Researcher: The target is a VWFC domain-containing protein from Cucujiformia, possibly just one domain of it: MKSVQEYFHITVSHLLLFTTVLQICNAVLETCDQSGILLYEDMGCKPSYDRAASNSRNSCPSKYDCLGLKKSSDHCFLRGKAYMLKQRVDSKLTAGLCDLGCSCQREEDKTKFKCATVNCPEWSVLEPPTGCYRKYSLDDCCYIREMCPPYENSTTCVYDGKVYKEGENFLPKNSCWRCVCQAGFRGKLEKPFCRRRSCGVQVKHQEKLQERCAPLYYKRIYRESDPLCCPVNWICSEGNEKISGQAQSTDKMCLFGQRLIRVGQKFEKTVQMPRNMTVTCECKIPPLLTCTTYVV

The starting design is an 81-residue minibinder: RRFKLRFVIVVDDDPDDEFFRAIGRAFYRFYRFLRRSGLVDAEYEVRNGRFAFDMYDDDEDVLFRIFRRFLREIRDYLFPR

Predicted structure:
């Protein structure tokens, strides 16, 4: 029989190996601008990769090709499609389950979508009755019934150490998923239990994209940074930003208003939201800057 | 034991009267259906681009089924197949 020391060393070696593999995988994922990638995917942009820079397929996209990153007074853009003025948007494509319909409208030298939306009943009532919870479906905007004891279904789901009842809605940390507990869930963030959240930035912020404003994300101070799925605000050029940082050797550039900012360059500025906050905006993956600010 | 379900449809400023008027017509048509059928008690309010329904019934599941049916019917009306 192996000694306790030999068994302990074997076990520690296996744990160290797994930890190292996880750290390497996380480091590769964390070096990419996940917030930018998620934004471009929400917009239906097409990625490009710089094959000359790496033979590895695990490298980050070098840029995205997007529609609607310039002023247009006669079209709106949504997921690779152009819409004329007064053209209606298919509700399945508007990104939000709560949108009933949108239309493309002119606003001076730009365009934007204007929409009719549902305010769900649960938004005006913060808590269900004691012992009750709200049942959701991935395909519905609002909850579909209130579940109270005794429960008809004993199905539960376990994710990240938390237990959810059948129909409970949850947002997994470090992801852009929305999930609903249902039978057969085994801890994987996949259909039919989860769907990619849609931020609807082209629906809600078409004019910001046409002005080449940069999305802003919160970062939590005491955690390894995880991208928030959707931007919380937009930083637009005032023409006075002081660019710093060393440009990479590529010719790839981000658009920021009328300015071109090379990959690796950045700026800081103070914005009021609603109090003064310092934001850092960097060109990571063109065509847009990604901005962050730290919160507790 | 009388449950209440309130939902609101919020409309942006209306630059296209036909589109948002179609929503208003569908909303009002649904209200009339509820009153005629007696399936639930319903109240209807329009104010400042907000279309609000209050529905009442002894069976909460009935309220939710009607609410989901209404959302599907409005979407189908606006984007017919």
């Amino acid at each position: 029989m192996k000694s306790v020391q030999e068994y302990f060393h074997i076990t520690v070696s296996h744990l160290l190996l797994f930890t190292t593999v996880l750290q390497i995988c996380n480091a590769v994922l964390e070096t990419c601008d996940q917030s930018g990638i998620l934004l471009y995917e929400d917009m239906g942009c097409k990625p490009s990769y710089d094959r000359a820079a790496s033979n590895s397929r695990n490298s980050c996209p070098s840029k995205y090709d997007c529609l609607g990153l310039k002023k247009s007074s006669d079209h709106c853009f949504l997921r690779g499609k152009a819409y004329m003025l007064k053209q209606r948007v298919d509700s399945k494509l508007t990104a939000g389950l709560c949108d009933l319909g949108c239309s493309c409208q002119r606003e001076e030298d730009k365009t934007k979508f204007k929409c009719a939306t549902v305010n769900c009943p649960e938004w005006s009532v913060l808590e269900p009755p004691t012992g009750c919870y709200r049942k959701y479906s991935l395909d519905d905007c609002c909850y579909i019934r209130e579940m109270c004891p005794p429960y008809e279904n004993s199905t539960t789901c376990v994710y990240d150490g938390k237990v959810y009842k059948e129909g409970e809605n949850f947002l997994p940390k470090n992801s852009c998923w929305r999930c609903v507990c249902q039978a057969g869930f085994r801890g994987k963030l996949e259909k039919p239990f989860c769907r990619r959240r849609s931020c609807g930035v082209q629906v809600k912020h078409q004019e910001k994209l046409q002005e080449r404003c940069a999305p802003l994300y919160y970062k939590r101070i005491y955690r390894e940074s995880d991208p928030l799925c959707c931007p919380v605000n937009w930083i637009c050029s005032e023409g006075n930003e002081k660019i710093s940082g060393q440009a990479q050797s590529t010719d790839k550039m981000c658009l920021f208003g009328q300015r071109l900012i090379r990959v690796g360059q950045k700026f800081e500025k103070t914005v009021q939201m609603p109090r003064n906050m310092t934001v850092t905006c960097e060109c990571k993956i063109p065509p847009l800057l990604t901005c962050t600010t730290y919160v507790v | 034991r009388r449950f209440k379900l309130r939902f609101v449809i919020v409309v942006d400023d209306d630059p296209d009267d036909e589109f948002f008027r179609a929503i208003g017509r569908a909303f009002y048509r649904f209200y009339r259906f509820l009153r005629r059928s007696g399936l639930v008690d319903a109240e209807y309010e329009v104010r400042n681009g907000r279309f609000a329904f209050d529905m009442y019934d002894d069976d909460e599941d009935v309220l939710f089924r009607i609410f989901r049916r209404f959302l599907r019917e409005i979407r189908d009306y606006l984007f017919p197949r």

How does it sit on the target?

Modeller: It has no reliably predicted placement. All the structures and binding effects we discuss are computed, not measured.

Researcher: The first step pairs R68F, in the binder's second helix, with L78W, in a loop. What happens?

Modeller: The pair ranks worse than the start. Both substitutions add aromatic surface, but the placement remains uncertain, so contacts cannot explain the result.

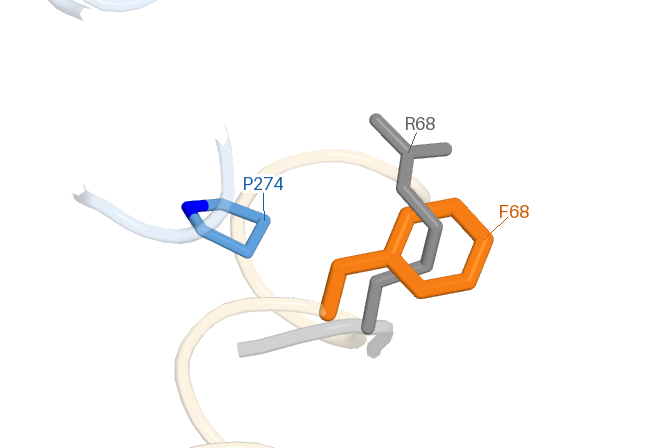
R68F near target P274, with the old binder laid onto the new pose; close-ups show the old side chain gray, the new one orange and target residues blue. The close-ups each come from a single predicted structure, whose polar contacts are dashed; only those that persist from model to model count as bonds in the text.

Researcher: What about R6E, in the binder's first strand?

Modeller: It is predicted to weaken binding. The charge flips from positive to negative, but without a dependable pose I cannot name a partner that it affects.

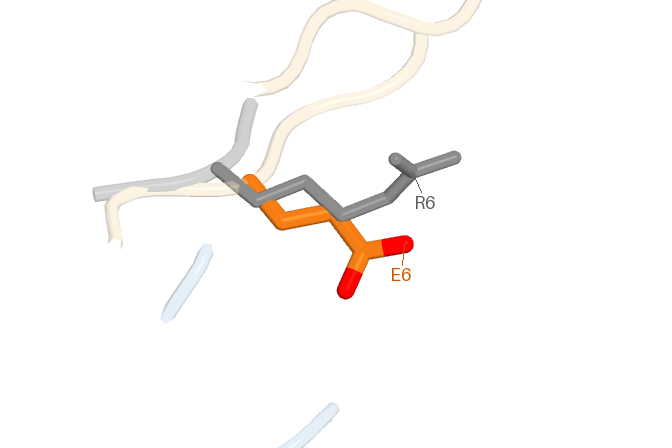
R6E, with no target residue close enough to draw.

Researcher: And L5I in that strand, with E18R in the first helix?

Modeller: That also ranks worse. One moves a hydrophobic branch closer to the backbone and the other reverses a charge. The pose is still unresolved, leaving the cause open.

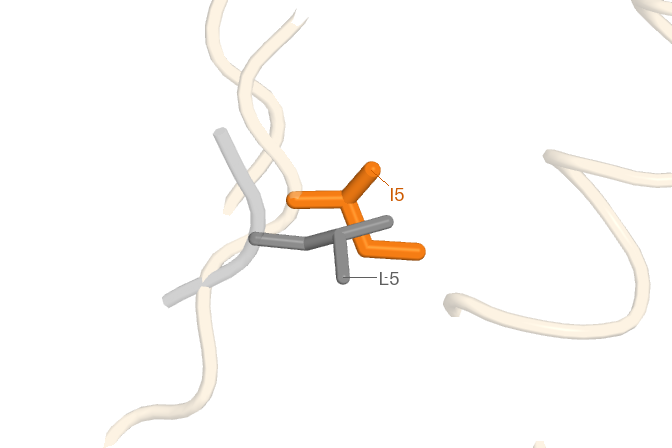
L5I, with the old binder laid onto the new pose and no target residue close enough to draw.

Researcher: What does R6Y do?

Modeller: The ranking is essentially unchanged. The tyrosine grazes target P121 and S124, apparently too lightly to matter. The start remains the running best.

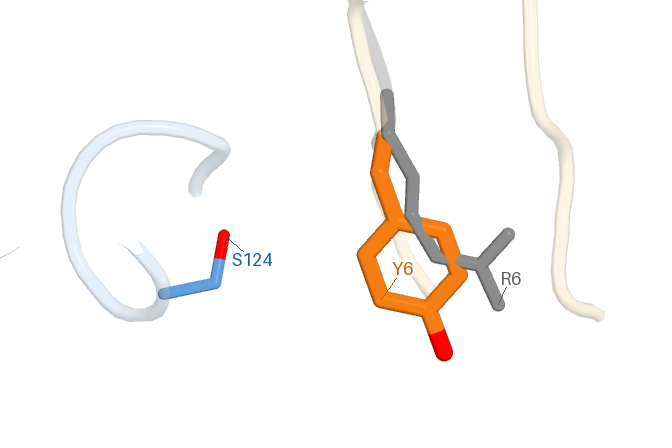
R6Y beside target S124.

Researcher: How does E60K, in the second helix, fare?

Modeller: It is predicted to strengthen binding and becomes the running best. The binder now has a defined placement, with K60 forming a salt bridge to target E146. A glutamate in that spot would face a like charge, so the reversal plausibly turns repulsion into attraction.

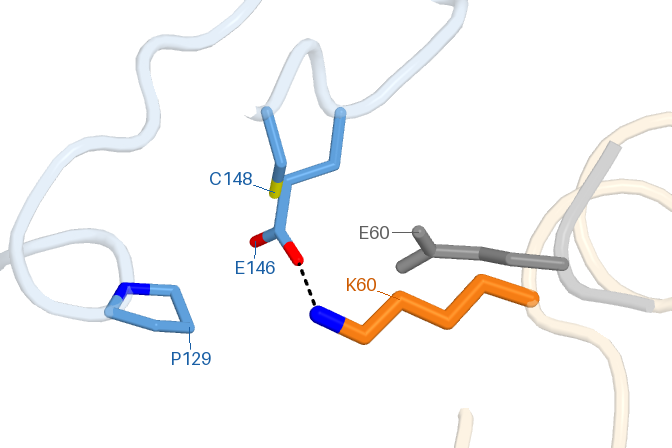
E60K with target P129, E146 and C148.

Researcher: Next come I23A, in the first helix, and R81S, at the C terminus.

Modeller: Together they rank far better, and both are carried forward. Binder I23 rests against target A116, whereas alanine makes no lasting contact. Neither does position 81, before or after.

Elsewhere, binder F19 gains packing against target S103, and F64 against target I144. Binder D12 loses its hydrogen bonds to the backbone of target C115, and the L78 backbone loses its bond to target R88. Removing bulk may let the binder settle differently, but neither substitution can be credited alone.

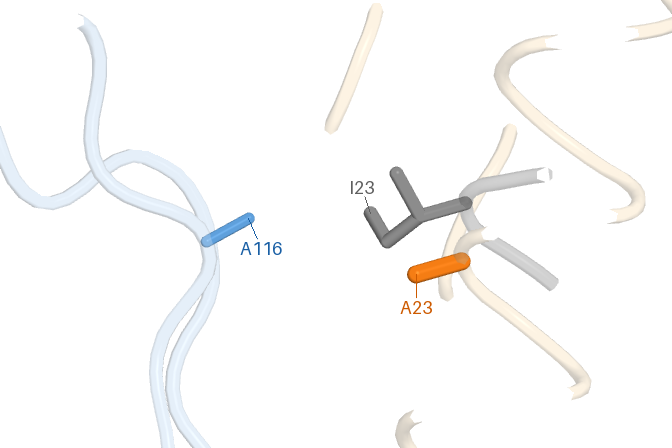
I23A beside target A116.

Researcher: What about V8A, in the first strand?

Modeller: This ranks worse than the running best. Binder position 8 keeps its backbone hydrogen bond with target N119, and alanine even adds packing there. However, binder D17 loses packing against target K114, and F19 against target S103. Valine favors a strand conformation more than alanine does, so it may help hold this edge in shape.

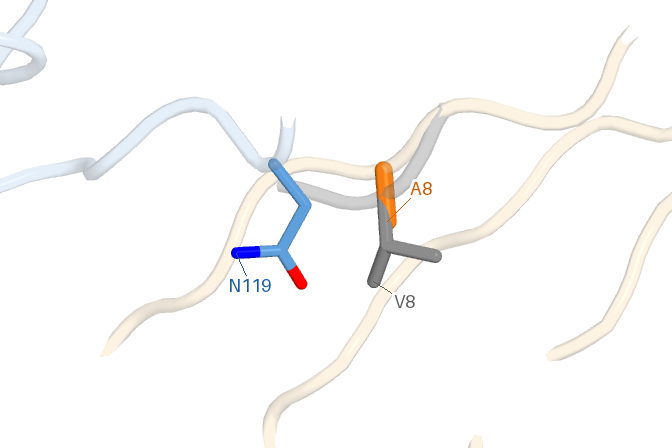
V8A beside target N119.

Researcher: Suppose K60H comes with S81G.

Modeller: The prediction is weaker binding. H60 hydrogen-bonds to target E146 and lies against it, but the salt bridge is gone, as expected for a mostly neutral side chain. Position 81 still has no stable contact. Binder R75, L78 and F79 gain contacts while D17 loses packing on target K114. The missing charge is a plausible cause, though the glycine may contribute.

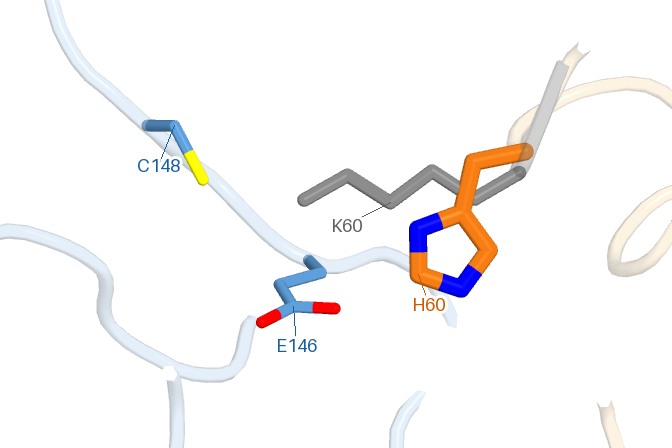
K60H with target E146 and C148.

Researcher: What happens with R6P?

Modeller: It ranks far worse. Binder R6 only brushes target P121 and S124, yet with proline the placement becomes unreliable. Proline lacks a backbone amide hydrogen and restricts backbone geometry, so I suspect it distorts the strand that pairs with the target.

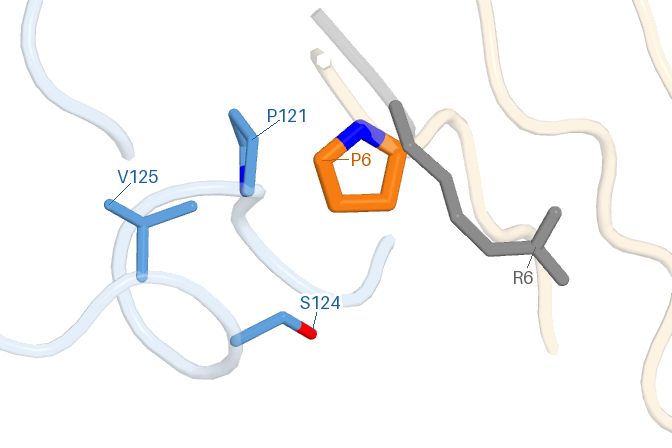
R6P with target P121, S124 and V125.

Researcher: And F70V with R75A, both in the second helix?

Modeller: They are predicted to weaken binding. Valine loses F70's faint touch on target L100. Alanine gives up R75's hydrogen bond to the backbone of target V89 and its packing on S91.

Binder A75 and F79 now meet target L100, but I74 leaves it, and binder I9 and F67 both lose target V118. The smaller side chains seem to rearrange the hydrophobic interface unfavorably, though their effects cannot be separated.

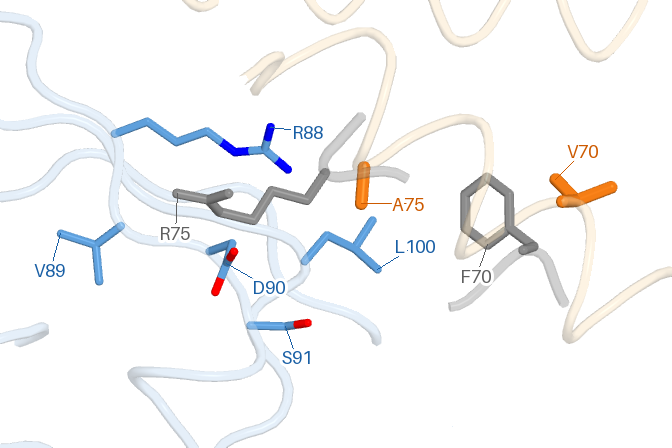
R75A and F70V with target R88, V89, D90, S91 and L100.

Researcher: How about F7D in the first strand, with D14E in the loop after it?

Modeller: That pair ranks far worse. Beforehand, binder F7 lies against target P121 and D14 forms a salt bridge with target K114. Afterward, no pose is dependable. D14E keeps its charge, while F7D puts a carboxylate where an aromatic ring meets proline. That makes F7D the likelier cause, but only by inference.

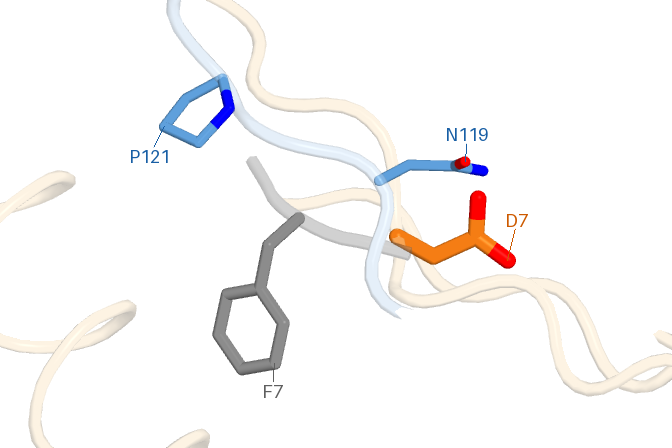
F7D with target N119 and P121.

Researcher: What of F64H in the second helix, with F79L near the C terminus?

Modeller: Predicted binding strengthens, and both join the running best. Binder F64 packs against target Y143, I144 and R145. Histidine keeps the Y143 and I144 contacts and adds a hydrogen bond to the Y143 backbone, so a polar ring seems to suit this strand edge.

L79 retains the backbone hydrogen bond to target R88 but sheds F79's packing on target R88, G101 and S103. The binder's D76 backbone also bonds to R88, V8 gains packing on target N119, and F19 leaves target S103. The gain belongs to the two substitutions jointly.

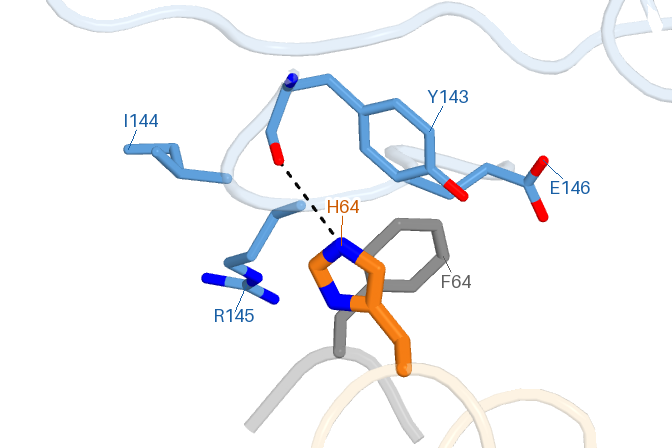
F64H with target Y143, I144, R145 and E146.

Researcher: On that background, what do R6P and V8A do together?

Modeller: They rank far worse. Binder P6 skims target C120, P121 and S124, while A8 keeps the backbone bond to target N119 but loses valine's packing. Binder D12 loses its salt bridge to target K112, and R75 leaves target S91, although I9, F19 and L78 gain packing. Each substitution also ranks worse alone on the earlier background, consistent with a strand sensitive to backbone preferences.

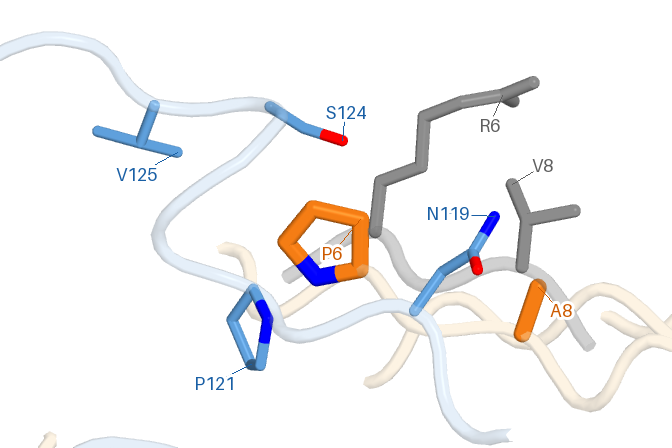
V8A and R6P with target N119, P121, S124 and V125.

Researcher: And V8A with the loop substitution D13G?

Modeller: Binding is predicted to be much weaker. A8 keeps both kinds of contact with target N119, and G13 just reaches target K114, where D13 has no steady partner. Binder D12 trades its salt bridge with target K112 for packing on K114 and hydrogen bonds to C115. Binder F7 loses target P121, and I9 loses target A116. A more flexible loop and a poorer strand former may together loosen this edge.

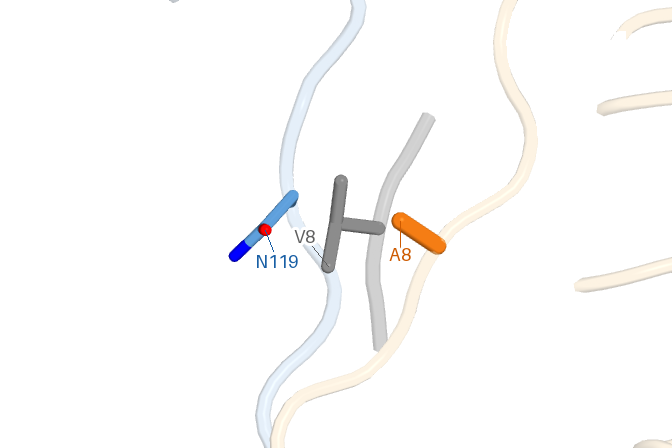
V8A beside target N119, with the old binder laid onto the new pose.

Researcher: What if V8A comes with F3K, earlier in the strand?

Modeller: This too ranks far worse. Binder position 3 has no persistent target contact either way, and A8 keeps its contacts with target N119. The bridge from binder D12 to target K112 disappears, as does I74's packing on target L100. Binder D76 swaps its backbone bond to target R88 for a salt bridge, and F19 and L78 gain packing. Contacts at the substituted positions do not explain the large drop.

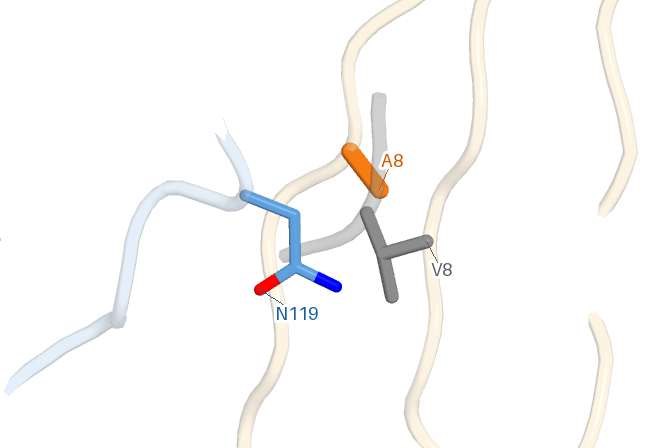
V8A beside target N119.

Researcher: How do K60V and Y77Q, both in the second helix, compare?

Modeller: They rank worse than the running best. Valine cannot form K60's salt bridge with target E146 and finds no other steady contact. Binder position 77 only grazes target R88 with either side chain. The lost charge pairing is the likelier explanation, as with histidine at 60, though neither replacement appears alone.

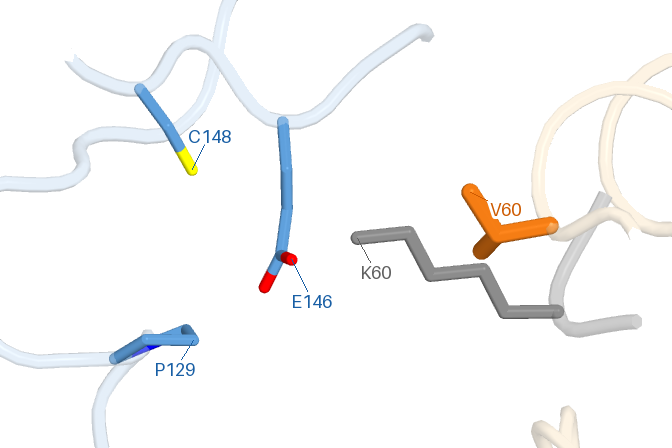
K60V with target P129, E146 and C148.

Researcher: Which design is best overall?

Modeller: The one carrying I23A, E60K, F64H, F79L and R81S. It ranks far better than the start and has a confidently predicted interface.

Its sequence is: RRFKLRFVIVVDDDPDDEFFRAAGRAFYRFYRFLRRSGLVDAEYEVRNGRFAFDMYDDDKDVLHRIFRRFLREIRDYLLPS

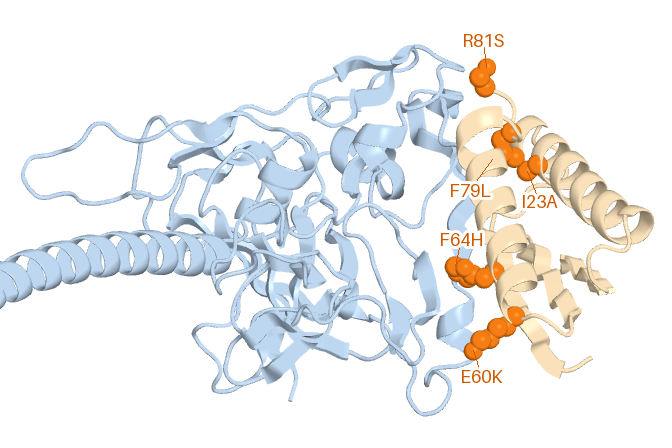
The whole final complex, with the target pale blue, the binder pale orange and side chains that differ from the start as orange spheres.

Researcher: What does this target want from a binder?

Modeller: The predictions favor a strand that pairs with the target's backbone, binder V8 with target N119 and V10 with target T117. Hydrophobic side chains flank that pairing: binder L5 and F7 on target P121, I9 on A116 and V118, and V11 on A116. Just beyond, acidic D12 and D17 meet target K112 and K114, while binder F19 lies against target K114 and C115.

Along the second helix, the predictions favor a positive charge at binder position 60 for target E146, the clearest single gain. Binder H64 offers packing and a hydrogen bond at target Y143, and R68 pairs with target D140. Hydrophobic F67, L71 and I74 cover the patch around target L100 and V118. Binder R75 rests on target S91, and the backbones of D76 and L79 engage target R88. A small residue at binder position 23 and leucine at 79 belong to favored pairs of substitutions.

The predictions argue against proline at binder position 6, alanine at 8 and an acid at 60. With less certainty, because these changes come in pairs, they also disfavor an acid at 7, a neutral residue at 60, and shrinking 70 and 75 together.